The target is bacterial serine acetyltransferase.

Target sequence: MKKSIKSSFIYSFFKLSNYFATNNNKILRIFGIPIRILYKLIIEFIMSVEIPDKLKVGKNFNIYHGIGIVINANCIIGDNVSIRQNTTLGSKYDGGPCPKIGNNVDIGCNTVIIGDISIGDNVIIGAGSVVTKSFPDNCIIAGNPTRIIKELN

Starting minibinder sequence: MKKYFKYKYKVIEYADKGDLENAKRVMREGLKKAKTADEKFFLMVLFFNILDPYLSKEELKELFEETKKLVPGVPDEDLAYMYYQYIQ

All structures and outcomes here are computed predictions, not measurements.

Trial 1. Do Asp16→Glu and Phe41→Leu weaken or strengthen the binder's grip? Binder Asp16 rests against target Ser4, and Phe41 against target Ile140, Ile149 and Lys150.

Result: They strengthen the predicted grip, and this design becomes the incumbent, the best so far. Glu16 hydrogen-bonds to target Ser4 and reaches Tyr64, while Leu41 keeps only target Lys150. Glutamate's extra reach may help, though neither replacement is tested alone.

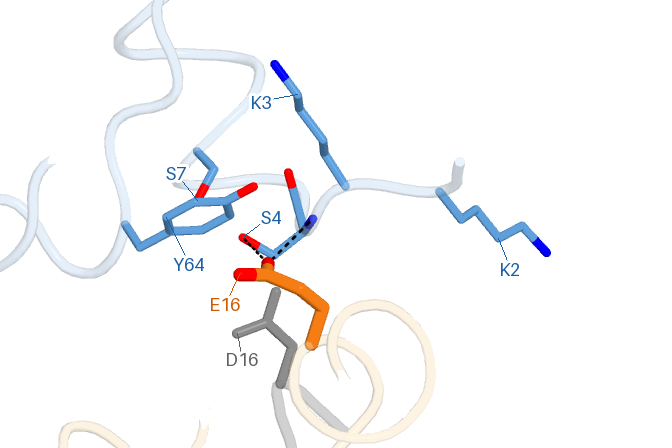
Asp16→Glu near target Ser4 and Tyr64, with the old side chain gray, the new one orange and target residues blue. Here and below, any dashes link polar atoms that lie close in one sampled model; some don't hold up in repeat predictions, and the text doesn't count them.

Trial 2. Could Glu16→Arg and Pro53→Ala give the binder a tighter hold? Glu16 hydrogen-bonds to target Ser4, and Pro53 nestles against target loop residues His65, Arg84 and Gln85.

Result: No, a far looser hold is predicted. The variant cannot be placed reliably, so reversing the charge and removing proline's ring both remain suspects.

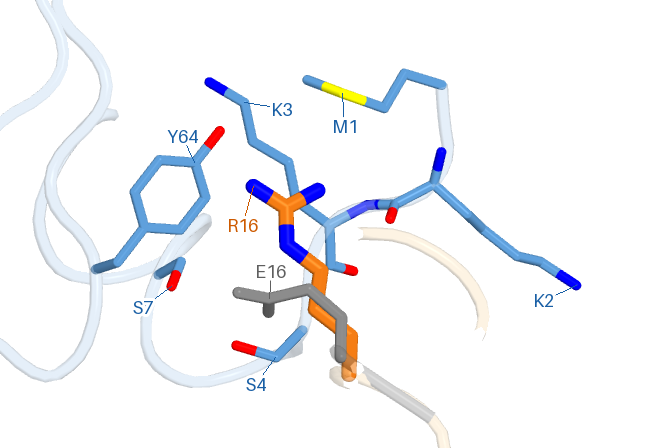
Glu16→Arg, overlaid on the earlier design's pose, near target Ser4 and Tyr64.

Trial 3. How do Glu16→Leu, Asp38→His and Pro53→Gln alter the way the binder recognises the target? Asp38 forms a salt bridge with target Lys150, while Glu16 and Pro53 meet the target around Ser4 and His65, respectively.

Result: Predicted recognition worsens greatly. No dependable pose emerges, but losing two carboxylates plausibly costs their polar contacts.

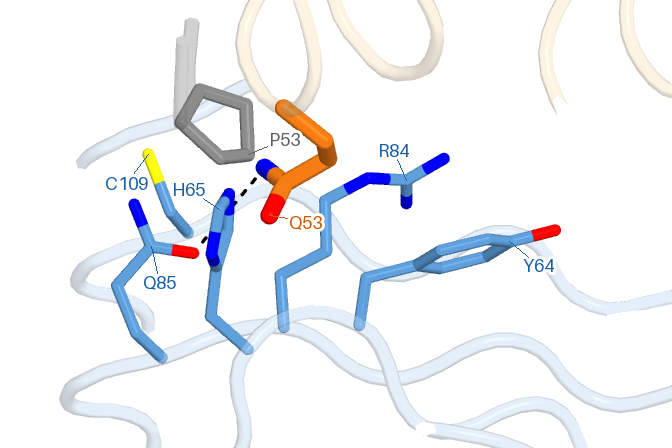
Pro53→Gln beside target His65, Arg84 and Gln85.

Trial 4. Are the binder replacements Phe5→Met, Phe42→Tyr and Tyr81→Ala likely to harm binding? Phe5 has no stable target contact. Phe42 lies on target Ile124, Ile140 and Leu152, and Tyr81 meets target Gly126, Ala127, Ala142 and Ile149.

Result: No, they are predicted to be about neutral, and the incumbent stays. Tyr42 keeps only target Ile124, and Ala81 only target Ile149. Gains elsewhere, including a salt bridge from binder Lys8 to target Asp106, may offset the lost packing.

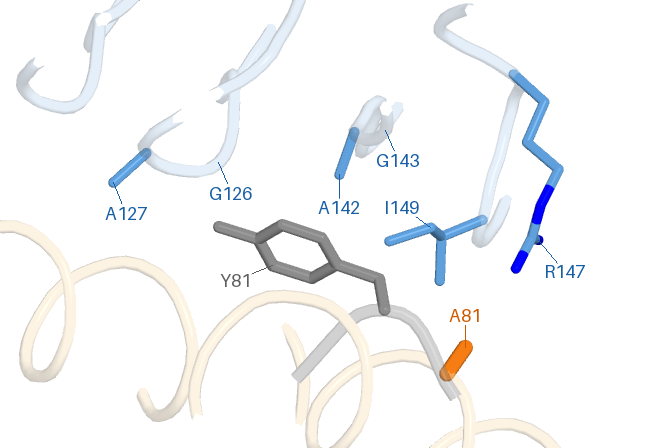
Tyr81→Ala near target Ala127, Ala142 and Ile149.

Trial 5. Would Glu16→Asp, Leu41→Met and Pro53→His be worth keeping in the binder? The outgoing residues touch target Ser4, Lys150 and His65, respectively, among others.

Result: No, predicted binding declines sharply. Asp16 now meets target Lys2, Met41 meets target Ile149, and His53 only grazes target Tyr64 and His65. Binder Asp38 also loses its salt bridge, suggesting that the whole binder has shifted.

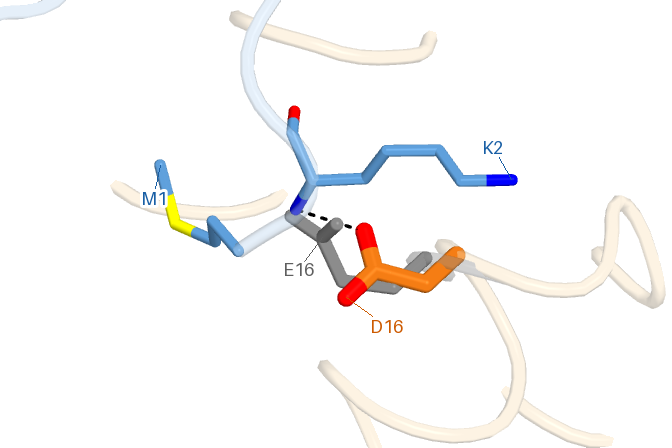
Glu16→Asp near target Met1 and Lys2, with the old binder overlaid on the new pose.

Trial 6. Do Glu16→Val and Pro53→Thr weaken or strengthen binding? Binder Glu16 touches target Ser4 and Tyr64, and Pro53 touches target His65, Arg84 and Gln85.

Result: They greatly weaken predicted binding, leaving no trustworthy pose. Valine's side chain cannot hydrogen-bond, and both newcomers branch near the backbone, which may suit these helical sites poorly.

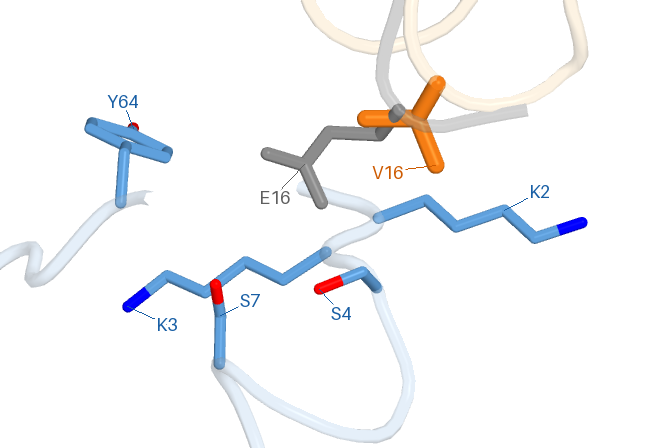
Glu16→Val near target Ser4 and Tyr64.

Trial 7. Do Met27→Ala, Phe42→Tyr and Tyr84→Lys weaken or strengthen the binder's grip? Of the three, only Phe42 steadily touches the target, at Ile124, Ile140 and Leu152.

Result: They greatly strengthen the predicted grip, and all three enter the incumbent. Tyr42 covers target Ile124 and Ile140, Lys84 brushes target Asn144, and Ala27 has no stable contact. Binder Tyr81 now meets target Gly143 and Arg147 and hydrogen-bonds to the Pro145 backbone, while binder Glu16 loses its hydrogen bonds to target Ser4. Tyr81's new seating may explain the gain, but no single replacement can be credited.

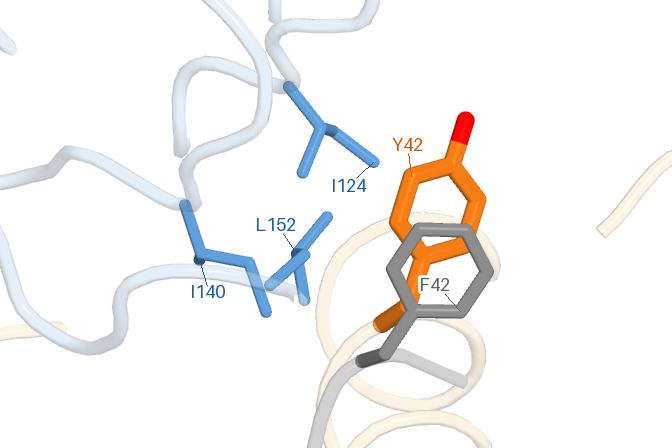
Phe42→Tyr beside target Ile124, Ile140 and Leu152.

Trial 8. Could Tyr9→Ile, Pro53→Leu and Tyr81→Gln give the binder a tighter hold? Tyr9 touches target Met1, Pro53 touches target His65 and Gln85, and Tyr81 engages target Gly143, Pro145 and Arg147.

Result: No, the modelled hold is far looser. Ile9 retains target Met1, Leu53 keeps only target His65, and Gln81 hydrogen-bonds to target Arg147 and touches Ile149. These contacts may be poor substitutes for those of the lost rings.

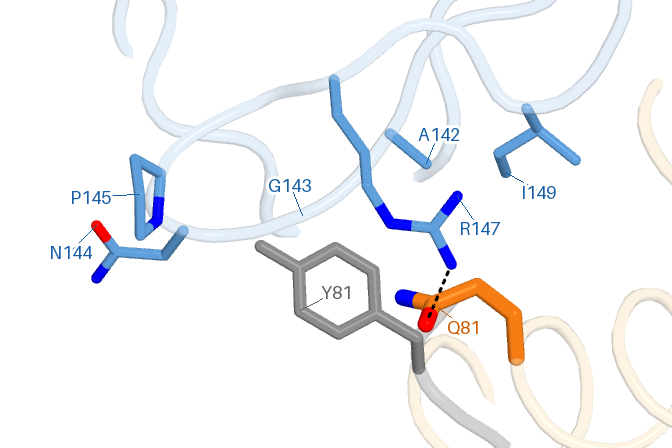
Tyr81→Gln near target Pro145, Arg147 and Ile149.

Trial 9. How do Lys10→Gln and Pro53→Ala alter the binder's recognition of the target? Lys10 has no regular target partner, while Pro53 sits against target His65 and Gln85.

Result: Predicted recognition worsens. Gln10 finds no partner either, and Ala53 loses target Gln85, while its neighbour Asp52 loses target Cys109. Proline's rigid ring may position this stretch of the binder, although its effect is not isolated.

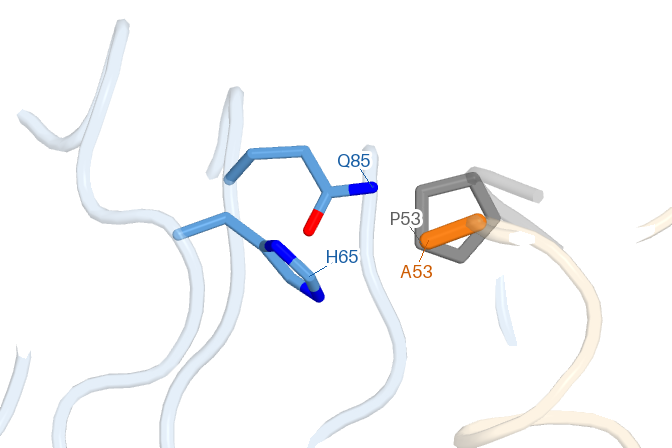
Pro53→Ala beside target His65 and Gln85.

Trial 10. Are Lys10→Met, Glu13→Leu and Glu16→His likely to harm binding? Among these binder residues, only Glu16 consistently touches the target, at Ser4.

Result: Yes, they are predicted to be very harmful. His16 still meets target Ser4, and the other two remain unengaged. Farther off, binder Tyr81 loses its bond to target Pro145, and Met82 leaves target Ala142 and Ile149, so the damage may be indirect.

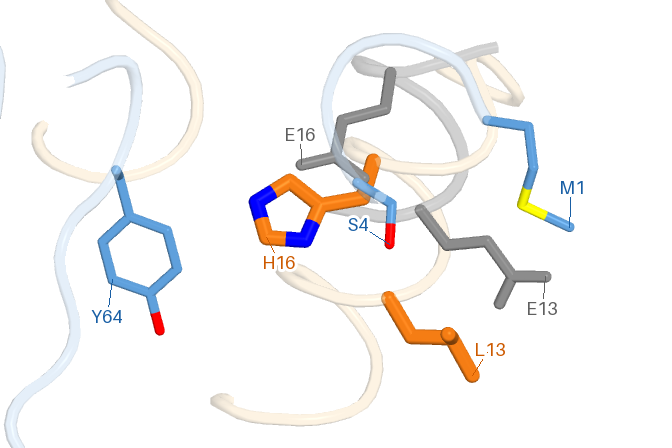
Glu16→His and Glu13→Leu with target Met1, Ser4 and Tyr64.

Trial 11. Would Lys10→Arg and Leu46→Met be worth keeping in the binder? Lys10 makes no lasting contact, and Leu46 leans on target Ile124.

Result: No, predicted binding declines. Arg10 gains no partner and Met46 retains target Ile124. Binder Pro53 loses target Gln85, perhaps because the longer methionine disturbs how their shared helix sits.

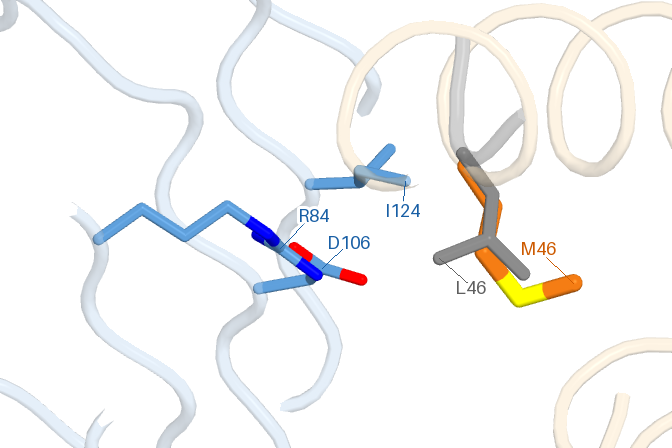
Leu46→Met near target Arg84, Asp106 and Ile124.

Trial 12. Do Tyr9→Phe and Glu77→Tyr weaken or strengthen binding? Binder Tyr9 rests on target Met1, and Glu77 just skims target Arg147.

Result: They weaken predicted binding. Phe9 keeps target Met1, and Tyr77 lies against target Arg147, so the contacts do not explain the decline.

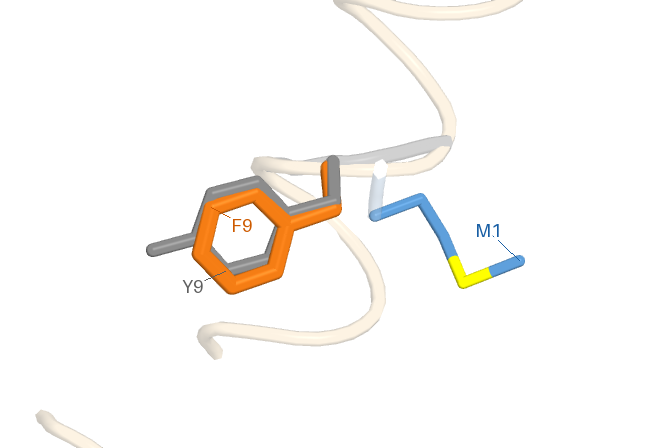
Tyr9→Phe beside target Met1.

Trial 13. Do Glu16→Ile and Tyr42→Leu weaken or strengthen the binder's grip? Glu16 meets target Ser4, and Tyr42 spans target strand residues Ile124 and Ile140.

Result: They weaken the predicted grip severely, and the binder's placement becomes uncertain. Isoleucine may suit the polar site poorly, or leucine may cover the strands less well than an aromatic ring.

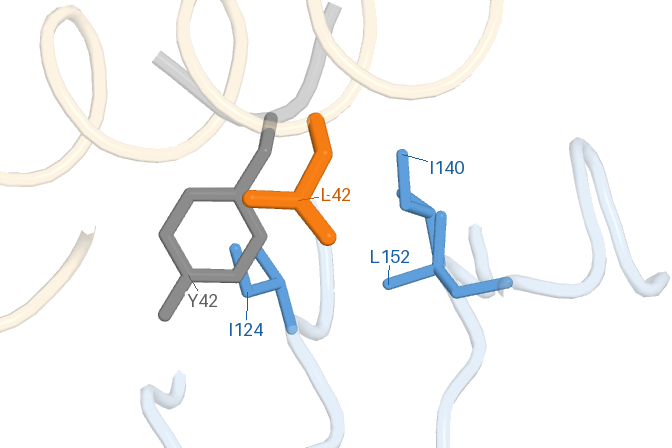
Tyr42→Leu beside target Ile124, Ile140 and Leu152.

Trial 14. Could Pro53→Glu, Tyr54→Phe and Tyr81→Met give the binder a tighter hold? Pro53 and Tyr54 both touch target His65, and Tyr81 hydrogen-bonds to the backbone of target Pro145.

Result: No, a much looser hold is expected. Glu53 keeps target His65 but not Gln85, Phe54 disengages, and Met81 takes over target Ala142 and Ile149 from binder Met82. Losses at both patches probably contribute.

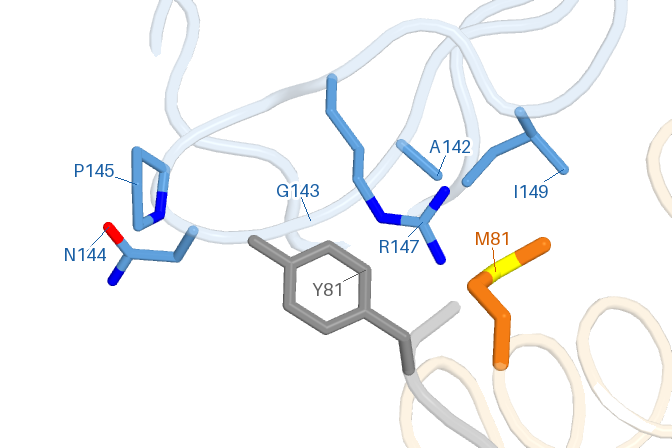
Tyr81→Met near target Ala142, Pro145 and Ile149.

Trial 15. How do Ile12→Glu, Tyr42→Asp and Tyr86→Phe alter the binder's recognition of the target? Ile12 lies against target Tyr64, Tyr42 covers target Ile124 and Ile140, and Tyr86 scarcely reaches target Ala127.

Result: Predicted recognition worsens greatly, with no credible pose. A likely cause is placing carboxylates against largely nonpolar surfaces, where shedding water is costly.

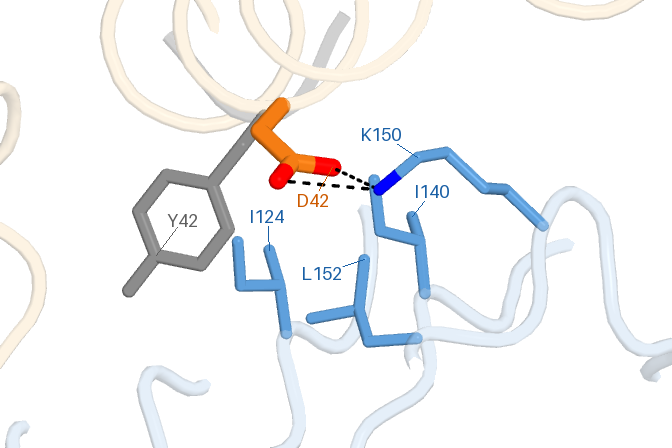
Tyr42→Asp near target Ile124 and Ile140.

The best design is the incumbent from trial 7, carrying Asp16→Glu, Met27→Ala, Phe41→Leu, Phe42→Tyr and Tyr84→Lys. It is predicted to bind far better than the starting design.

Final sequence: MKKYFKYKYKVIEYAEKGDLENAKRVAREGLKKAKTADEKLYLMVLFFNILDPYLSKEELKELFEETKKLVPGVPDEDLAYMYKQYIQ

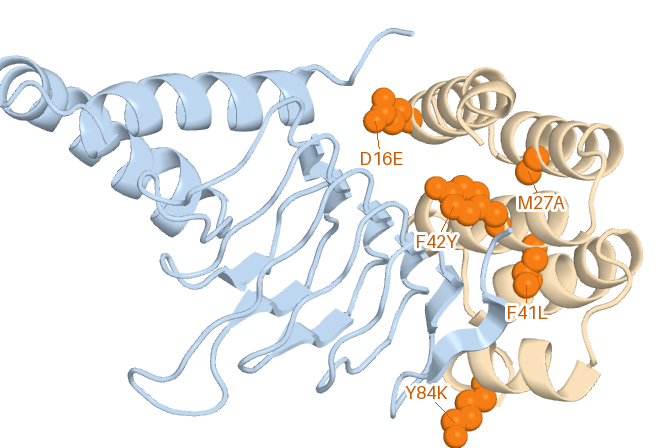
The final complex, with the target pale blue, the binder pale orange and side chains that differ from the start as orange spheres.

The predictions favor a largely nonpolar helix face, with binder Leu41, aromatic Tyr42, Val45 and Leu46 covering target Ile124 and Ile140. Around it, binder Asp38 and Asp78 pair with target Lys150 and Arg147, respectively. Binder Asn49 and Gln85 hydrogen-bond to the backbone of target Ala127, though neither is varied here.

They also favor glutamate at binder position 16 near target Ser4, proline at 53 against target His65 and Gln85, and tyrosine at 81 beside target Pro145, although an earlier design tolerates alanine there. They discourage removing Glu16 or Pro53, and putting small or charged side chains at 42. Because replacements always come in groups, each of these preferences remains an inference.